# Nanobody mutations against a DUF4397 protein

The target was a DUF4397 domain-containing protein from Bacteroidales.

Target sequence: MRTFLKIGLCLLLAAGFFACEKDETPTTGRVKVSCKSSDGLKSFIIYTDVEPPKNIIYTKENPQDNFSVDFNPGNYIYTFVKSSGTSSGLEMFQIRAGRTTKISYNNGSPTIDY

Starting nanobody, numbered sequentially along the chain: QVQLQESGGGLVQAGGSLRLSCAASGSTLSDNLMTWYRQAPGKQREWVATMFPGGRIRYASSVEGRFTLSRDNAKNTVYLQMNSLKPEDTAVYYCNLNTLTGEYWGQGTQVTVSS

Predicted starting complex, target first:
């Protein structure tokens, strides 16, 4: 292990056993979603934020409690759908590498905390 | 097996109206992304409008204000009301259903707008 790296990191190796410590930059981000069984939700859906609208990338069926999911960094749209068939609307959000985005249903007035 | 069937195409004079239908079997339209596309001969397929789960809608700028999506959940059918039609709206119109597990297309319906 003689070769080393870059990003201002890191440790010089002693011969052979200390790989140049890999830059541990996170490659995904997390979305934590807060909701309750009393919210009457049929689904929570994530789409890529592209035009034309094209890809459902995640569906949580019948969410009854808090959950989380990890995705590549980028811009997305989420929707909560109620059992009645109505929705919270189309809300843009970001997923950031190594960060957690918090989305709360908040009794039908969804909020985002970065 | 998901199947989509468009209907309602035809010949209409400029300024006229048509209503297209897309009926689905084997999947629920309201749970998925339902999109209308159109393709004129020799041109690339063009996005027209999308209905999201929960009923929110996006329109392409070329049709906004003239076209309206709606749906009838009991019939598992989406409608495209096309008003103030122009010769440039002449195309085969396709409905598309995009789900978490797959993408499905109808066979298309011809719309022809004469001047």
């Amino acid at each position: 292990m003689r070769t080393f790296l870059k990003i201002g990191l890191c440790l010089l190796l002693a011969a052979g056993f200390f790989a140049c410590e890999k830059d541990e930059t996170p490659t995904t981000g997390r979305v934590k979603v807060s909701c309750k069984s009393s919210d009457g939700l049929k689904s929570f859906i994530i789409y890529t934020d592209v035009e034309p609208p094209k890809n459902i990338i995640y569906t949580k069926e019948n969410p009854q409690d808090n959950f989380s999911v990890d995705f590549n960094p980028g811009n997305y749209i989420y929707t909560f759908v109620k059992s009645s068939g109505t929705s919270s609307g189309l809300e843009m959000f970001q997923i950031r590498a190594g960060r957690t985005t918090k989305i709360s249903y908040n009794n039908g007035s969804p909020t985002i905390d970065y | 097996q998901v199947q989509l069937q468009e209907s309602g195409g035809g010949l209409v004079q400029a300024g006229g109206s048509l209503r297209l239908s897309c009926a689905a079997s084997g999947s629920t339209l309201s749970d998925n992304l339902m999109t209308w596309y159109r393709q004129a001969p020799g041109k690339q397929r063009e996005w027209v409008a999308t209905m999201f789960p929960g009923g929110r809608i996006r329109y392409a700028s070329s049709v906004e204000g003239r076209f309206t999506l709606s749906r009838d959940n009991a019939k598992n059918t989406v409608y495209l009301q096309m008003n103030s039609l122009k010769p440039e709206d002449t195309a085969v119109y396709y409905c598309n259903l995009n789900t978490l597990t797959g993408e499905y297309w109808g066979q298309g319906t011809q719309v022809t707008v004469s001047s």

All structures and binding effects here were predicted by a model, and experiments might show something different.

## The interface around target residues 53 to 56

Round 1 made the mutation R58Y in the binder's CDR2, where arginine lay against target P53. Predicted affinity fell sharply relative to the starting design, which remained the baseline. The mutant could not be placed reliably on the target, perhaps because a rigid ring fitted poorly where a flexible, charged chain had been.

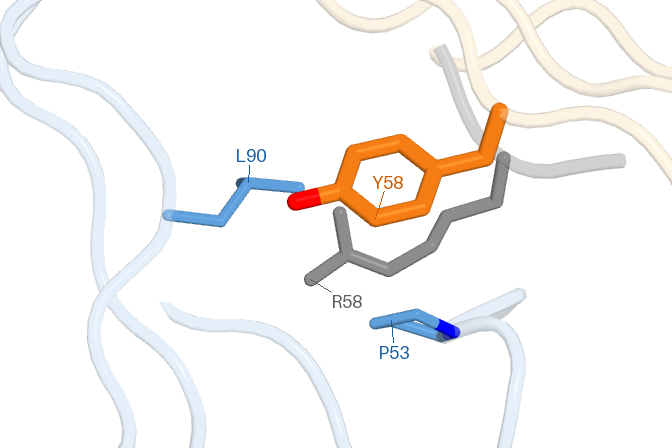
R58Y beside target P53 and L90, with the old side chain gray, the new one orange and target residues blue. Throughout, dashed lines are the polar contacts of just the one model drawn; the description keeps to bonds found in a majority of the models.

Round 2 tried L33Q in CDR1, replacing a leucine that nestled against target Y47, K54, N55 and I56. The mutation was predicted to diminish binding greatly. No dependable bound arrangement emerged, and a polar amide was probably a poor substitute for leucine's nonpolar packing.

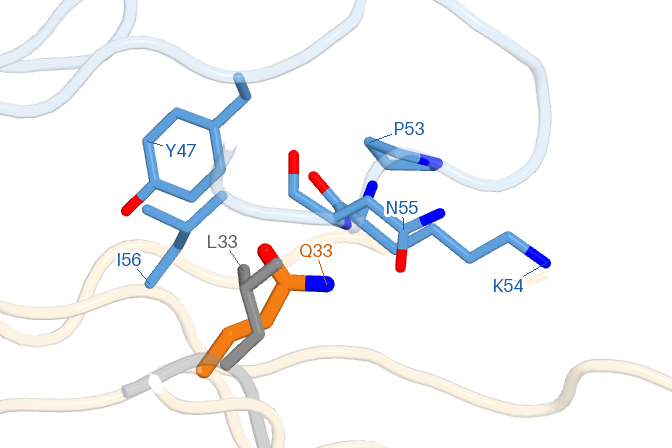
L33Q with target Y47, P53, K54, N55 and I56.

Round 3 introduced T99H in CDR3, where threonine only grazed target I56. The design was far inferior by the score. Its placement was uncertain, though the larger ring may have crowded the interface or disturbed the loop.

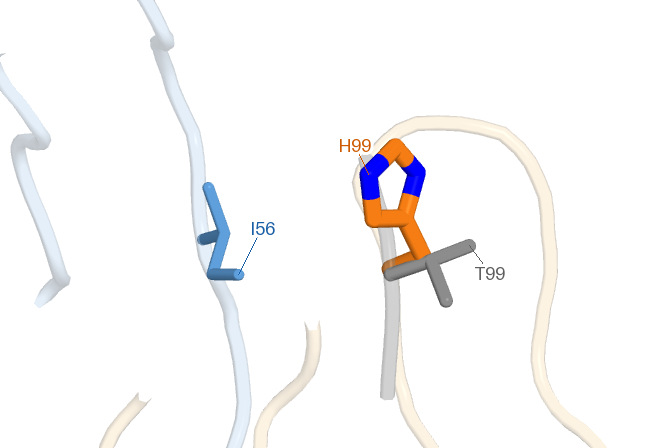
T99H next to target I56.

## CDR2 near target L90, and the CDR1 and CDR3 contacts

Round 4 tested R56K in CDR2, at an arginine resting on target G89 and L90. Predicted affinity rose, and this became the baseline. The lysine met target S88 and L90, while binder Y37 gained packing against target P52, and binder N98 against target K54. With the charge unchanged, the slimmer side chain may have let the surfaces settle together better.

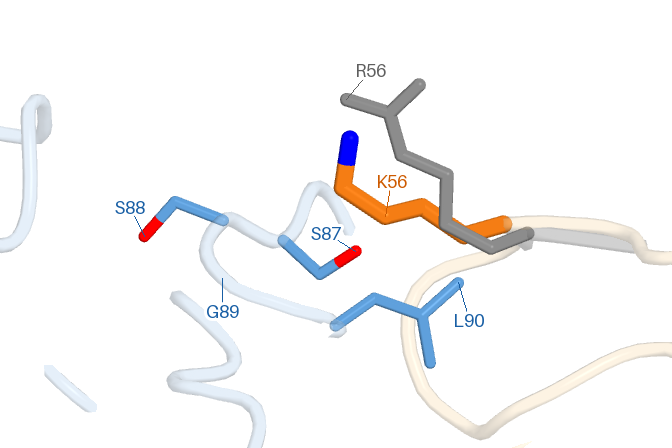
R56K with target S87, S88, G89 and L90.

Round 5 combined D31N and L33I in CDR1. The aspartate had formed a salt bridge with target K42, and the leucine had touched target Y47 and K54 through I56. Predicted affinity dropped far below the baseline, with no trustworthy model of the complex. The lost charge, isoleucine's different branching, or both could have been responsible.

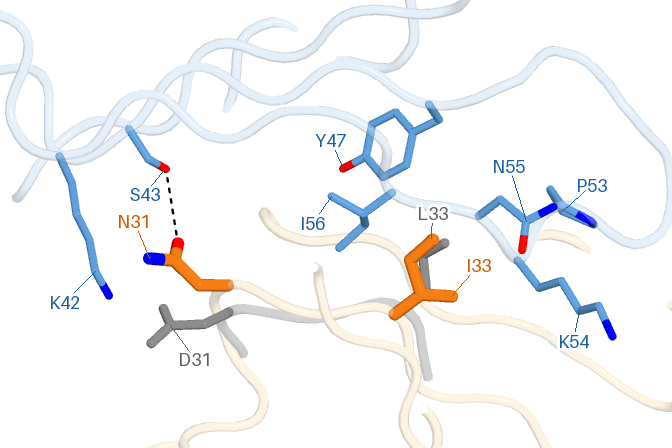
D31N and L33I with nearby target residues, including K42, Y47, K54 and I56.

Round 6 made I57L at a CDR2 position with no consistent target contact. The result was inferior by the score. Leucine made no lasting contact either, but binder K56 lost its packing with target S88, as did binder N98 with target K54. This suggested an indirect effect on how the nanobody sat.

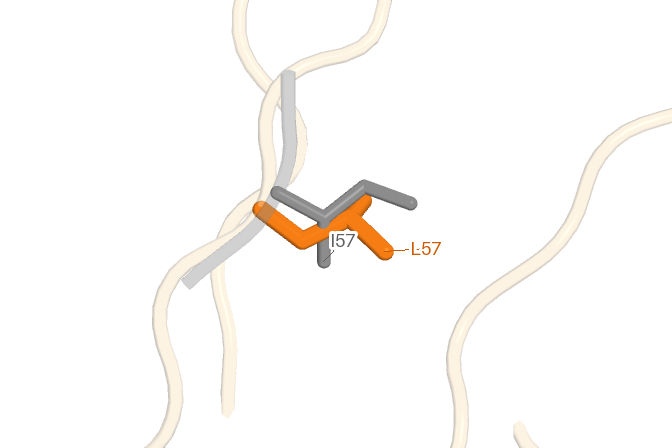
I57L in the binder, with no target residue near enough to draw.

Round 7 paired K56I with E103D. The lysine had touched target S88 and L90, whereas the CDR3 glutamate had no regular partner. The pair was predicted to boost binding and became the baseline. Binder I56 lay along target S87, G89 and L90, while D103 still lacked a stable contact. Binder N98 gained hydrogen bonds to target N55 and the target I56 backbone, although framework Y37 and W47 lost some packing. A nonpolar side chain plausibly suited target L90, but neither mutation was tested alone.

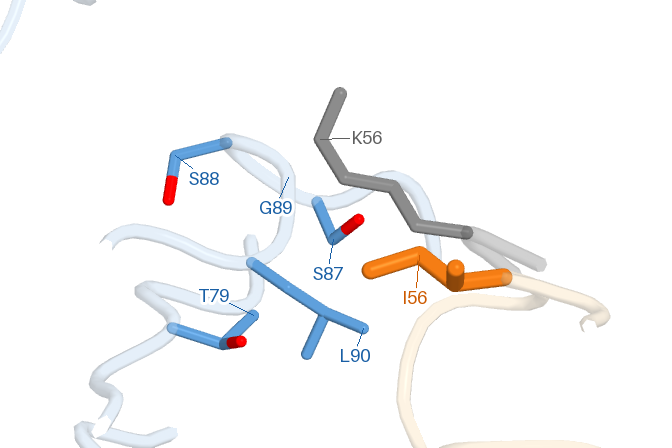
K56I with target T79 and S87 through L90.

Round 8 joined D31I, at the salt bridge to target K42, with L100Q, at a CDR3 leucine covering target I56, I57 and Y58. Predicted affinity fell. Binder I31 only brushed the target, while Q100 kept target Y58 and hydrogen-bonded to the target T59 backbone. Binder S30 also gained a hydrogen bond to target K42. These bonds apparently did not repay the combined loss of charge pairing and nonpolar packing.

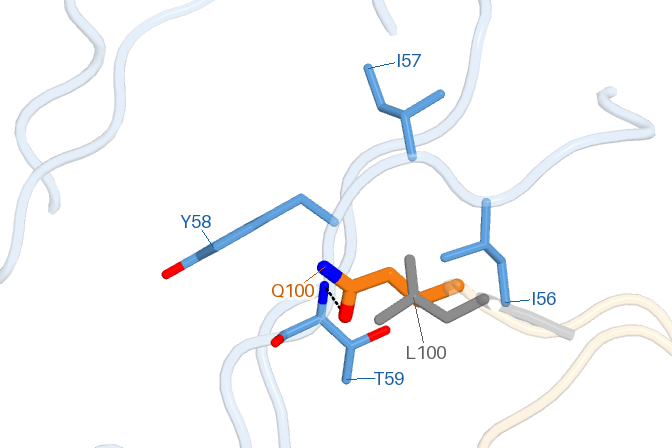
L100Q with target I56, I57, Y58 and T59.

## The CDR2 turn and the CDR3 packing patch

Round 9 tried G54V in CDR2, where glycine lightly touched target V81, G85, T86 and S87. The mutation was predicted to diminish binding severely. The model found no convincing placement, possibly because a branched residue could not adopt glycine's backbone shape or fit its space.

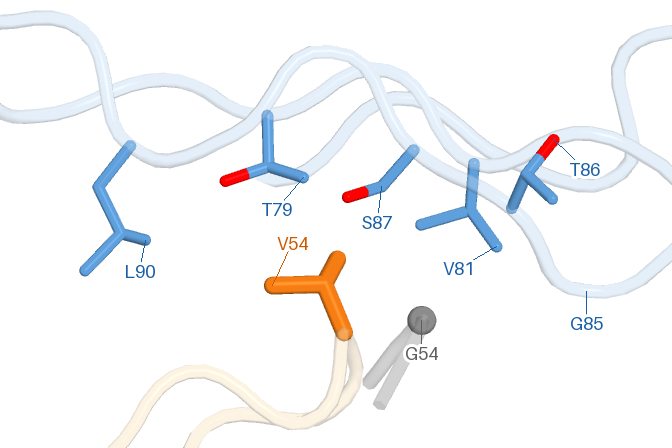
G54V with target T79, V81, G85, T86, S87 and L90.

Round 10 made F52Y, adding a hydroxyl to a CDR2 ring that sat against target Y47, P53 and L90. The design was superior by the score and became the baseline. Tyrosine preserved that packing and added a hydrogen bond to the target P53 backbone. Binder W47 also reached target K54, and binder R58 reached target P52. The hydroxyl probably helped anchor an already well-fitted ring.

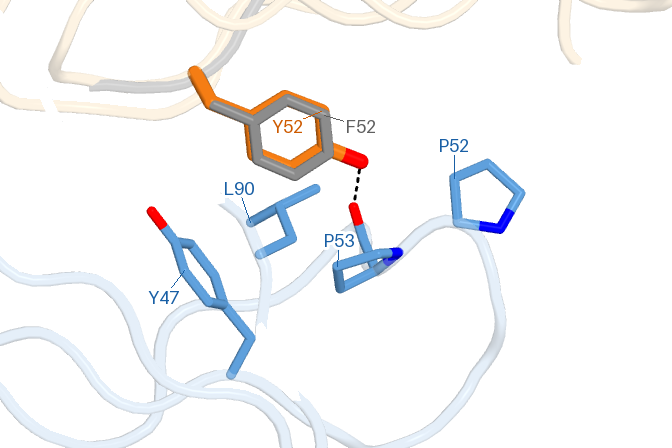
F52Y with target Y47, P52, P53 and L90.

Round 11 introduced G54Y at the glycine skimming target V81 and G85 through S87. Predicted affinity fell steeply. The new tyrosine contacted target V81 and K42 and hydrogen-bonded to the latter, but binder Y52 lost its bond to the target backbone, and binder I56 lost target S87. Accommodating the ring seemed to disrupt neighbouring interactions.

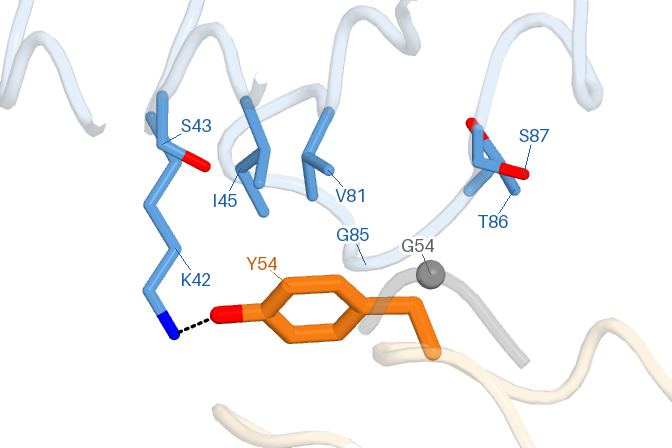
G54Y with nearby target residues, including K42, V81 and G85 through S87.

Round 12 tested L100I at the CDR3 leucine lying on target I56, I57 and Y58. Predicted affinity was essentially unchanged, and the baseline kept leucine. Isoleucine touched the same residues, suggesting that this patch accepted either aliphatic shape.

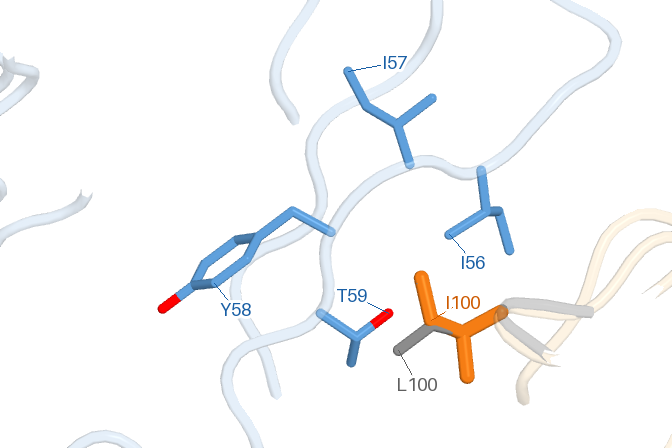
L100I beside target I56, I57, Y58 and T59.

Round 13 made G54H, replacing the glycine's faint contact with target V81 and G85 through S87. It proved far inferior by the score. Histidine packed against target V81 alone, and the result again suggested a need for glycine's small size or backbone freedom.

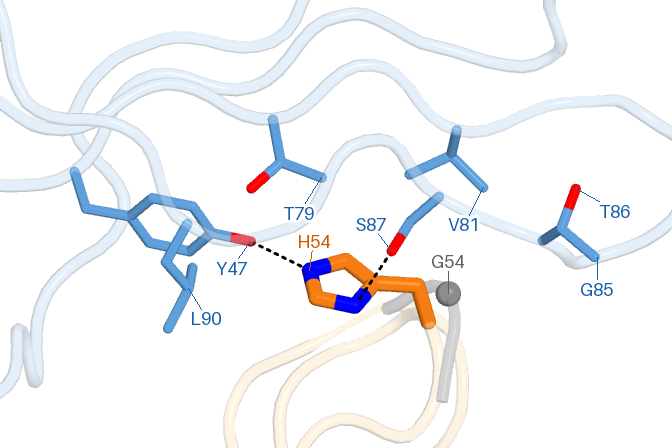
G54H with nearby target residues, including T79, V81 and G85 through S87.

## CDR1 and the neighbouring CDR2 turn

Round 14 tried L33S, shortening the side chain that spanned target Y47, K54, N55 and I56. This was predicted to diminish binding greatly. Serine retained only target K54, adding a hydrogen bond to its backbone, and binder D103 formed a salt bridge with that lysine. Binder Y52 lost its hydrogen bond, and binder W47 and R58 lost packing. The new polar contacts apparently could not replace leucine's broad fit.

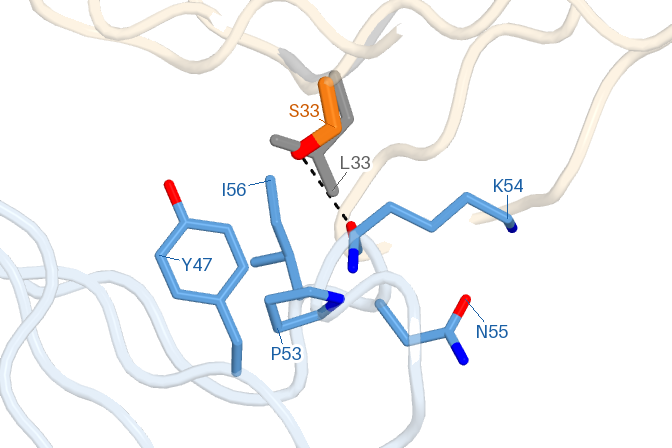
L33S with target Y47 and P53 through I56.

Round 15 placed G54L at the glycine bordering target V81 and G85 through S87. Predicted affinity fell by a wide margin. No reliable complex was obtained, and leucine may have met the same space or backbone limits as the other replacements.

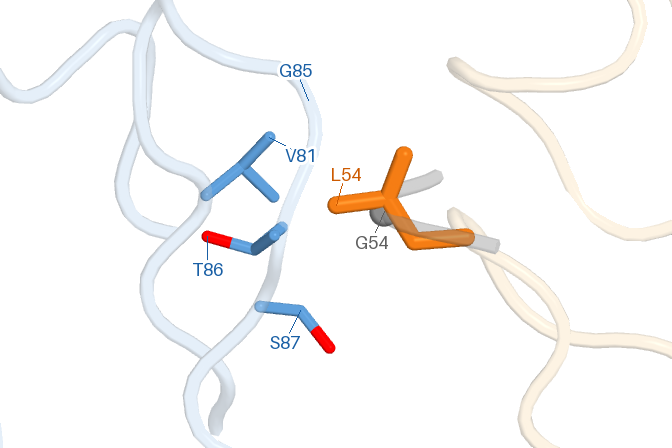
G54L beside target V81, G85, T86 and S87.

Round 16 combined G54N, at that same lightly touching glycine, with I56D, at the binder isoleucine covering target S87, G89 and L90. The pair was far inferior to the baseline by the score. The nanobody shifted, with N54 against target T79 and D56 against target L90 only. Binder W47 and T50 gained contact with target P53, but binder Y52 lost its hydrogen bond. Removing glycine, putting a charge beside a leucine, or both could have explained the result.

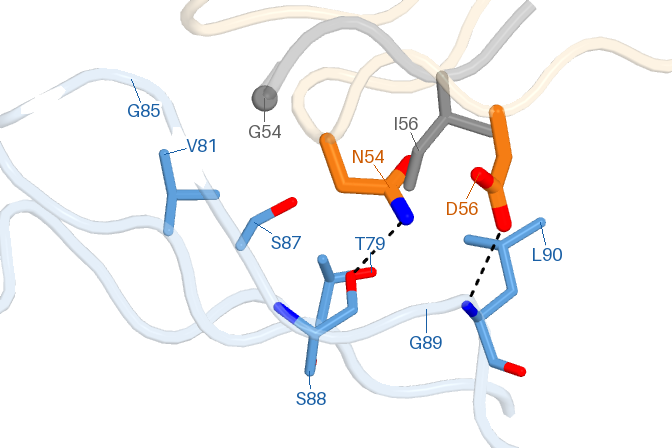
G54N and I56D with target T79, V81, G85 and S87 through L90.

Round 17 tested L33Y at the leucine seated against target Y47 and K54 through I56. Predicted affinity dropped sharply. The binding arrangement was unresolved, but the ring was plausibly too large for a site that suited leucine.

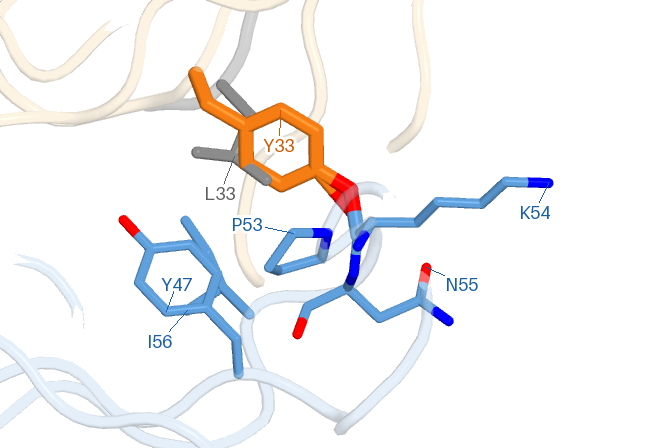
L33Y with target Y47, P53, K54, N55 and I56.

Round 18 made D31E, lengthening the acidic side chain paired with target K42. The design was about level by the score, so the baseline retained aspartate. Glutamate preserved the salt bridge and also packed against target K42, suggesting that side-chain length mattered little while the charge remained.

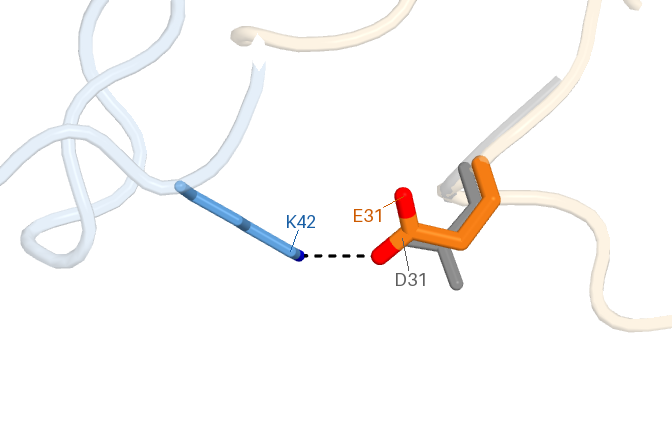
D31E next to target K42.

## The whole interface

The best design came from round 10 and was far superior to the start by the score. It carried F52Y, R56I (by way of lysine) and E103D, and its interface was modelled with confidence.

Final sequence: QVQLQESGGGLVQAGGSLRLSCAASGSTLSDNLMTWYRQAPGKQREWVATMYPGGIIRYASSVEGRFTLSRDNAKNTVYLQMNSLKPEDTAVYYCNLNTLTGDYWGQGTQVTVSS

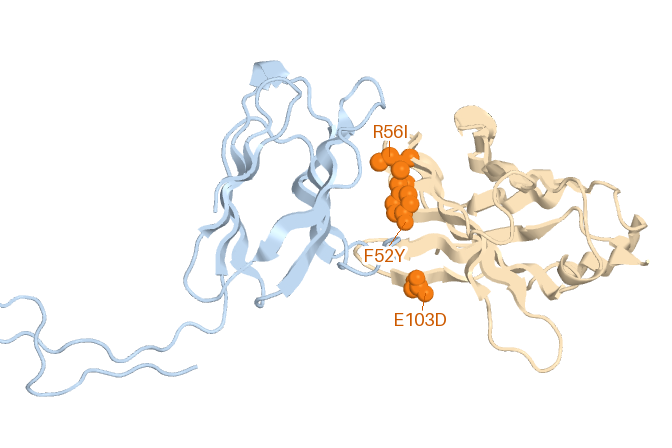
The final complex, with the target pale blue, the binder pale orange and side chains that differ from the start as orange spheres.

In CDR2, the predictions favored tyrosine at 52, which combined packing on target Y47, P53 and L90 with a hydrogen bond to the target backbone. They also favored isoleucine at 56 beside target L90, although it was only introduced together with E103D. Binder R58 ended in a salt bridge with target E51, and binder P53 rested on target I45.

Elsewhere, the favored binder had leucine at 33 against target Y47 and K54 through I56, either acidic residue at 31 for target K42, and leucine or isoleucine at 100 over target I56 through Y58. Binder N98 supplied hydrogen bonds, and framework Y37 and W47 added aromatic packing.

The predictions argued against replacing binder G54 or L33, and against R58Y, T99H and I57L. Paired mutations that removed the acid at 31 were also disfavored. New hydrogen bonds accompanied gains in predicted affinity when the central packing survived, but did not rescue designs that disturbed it.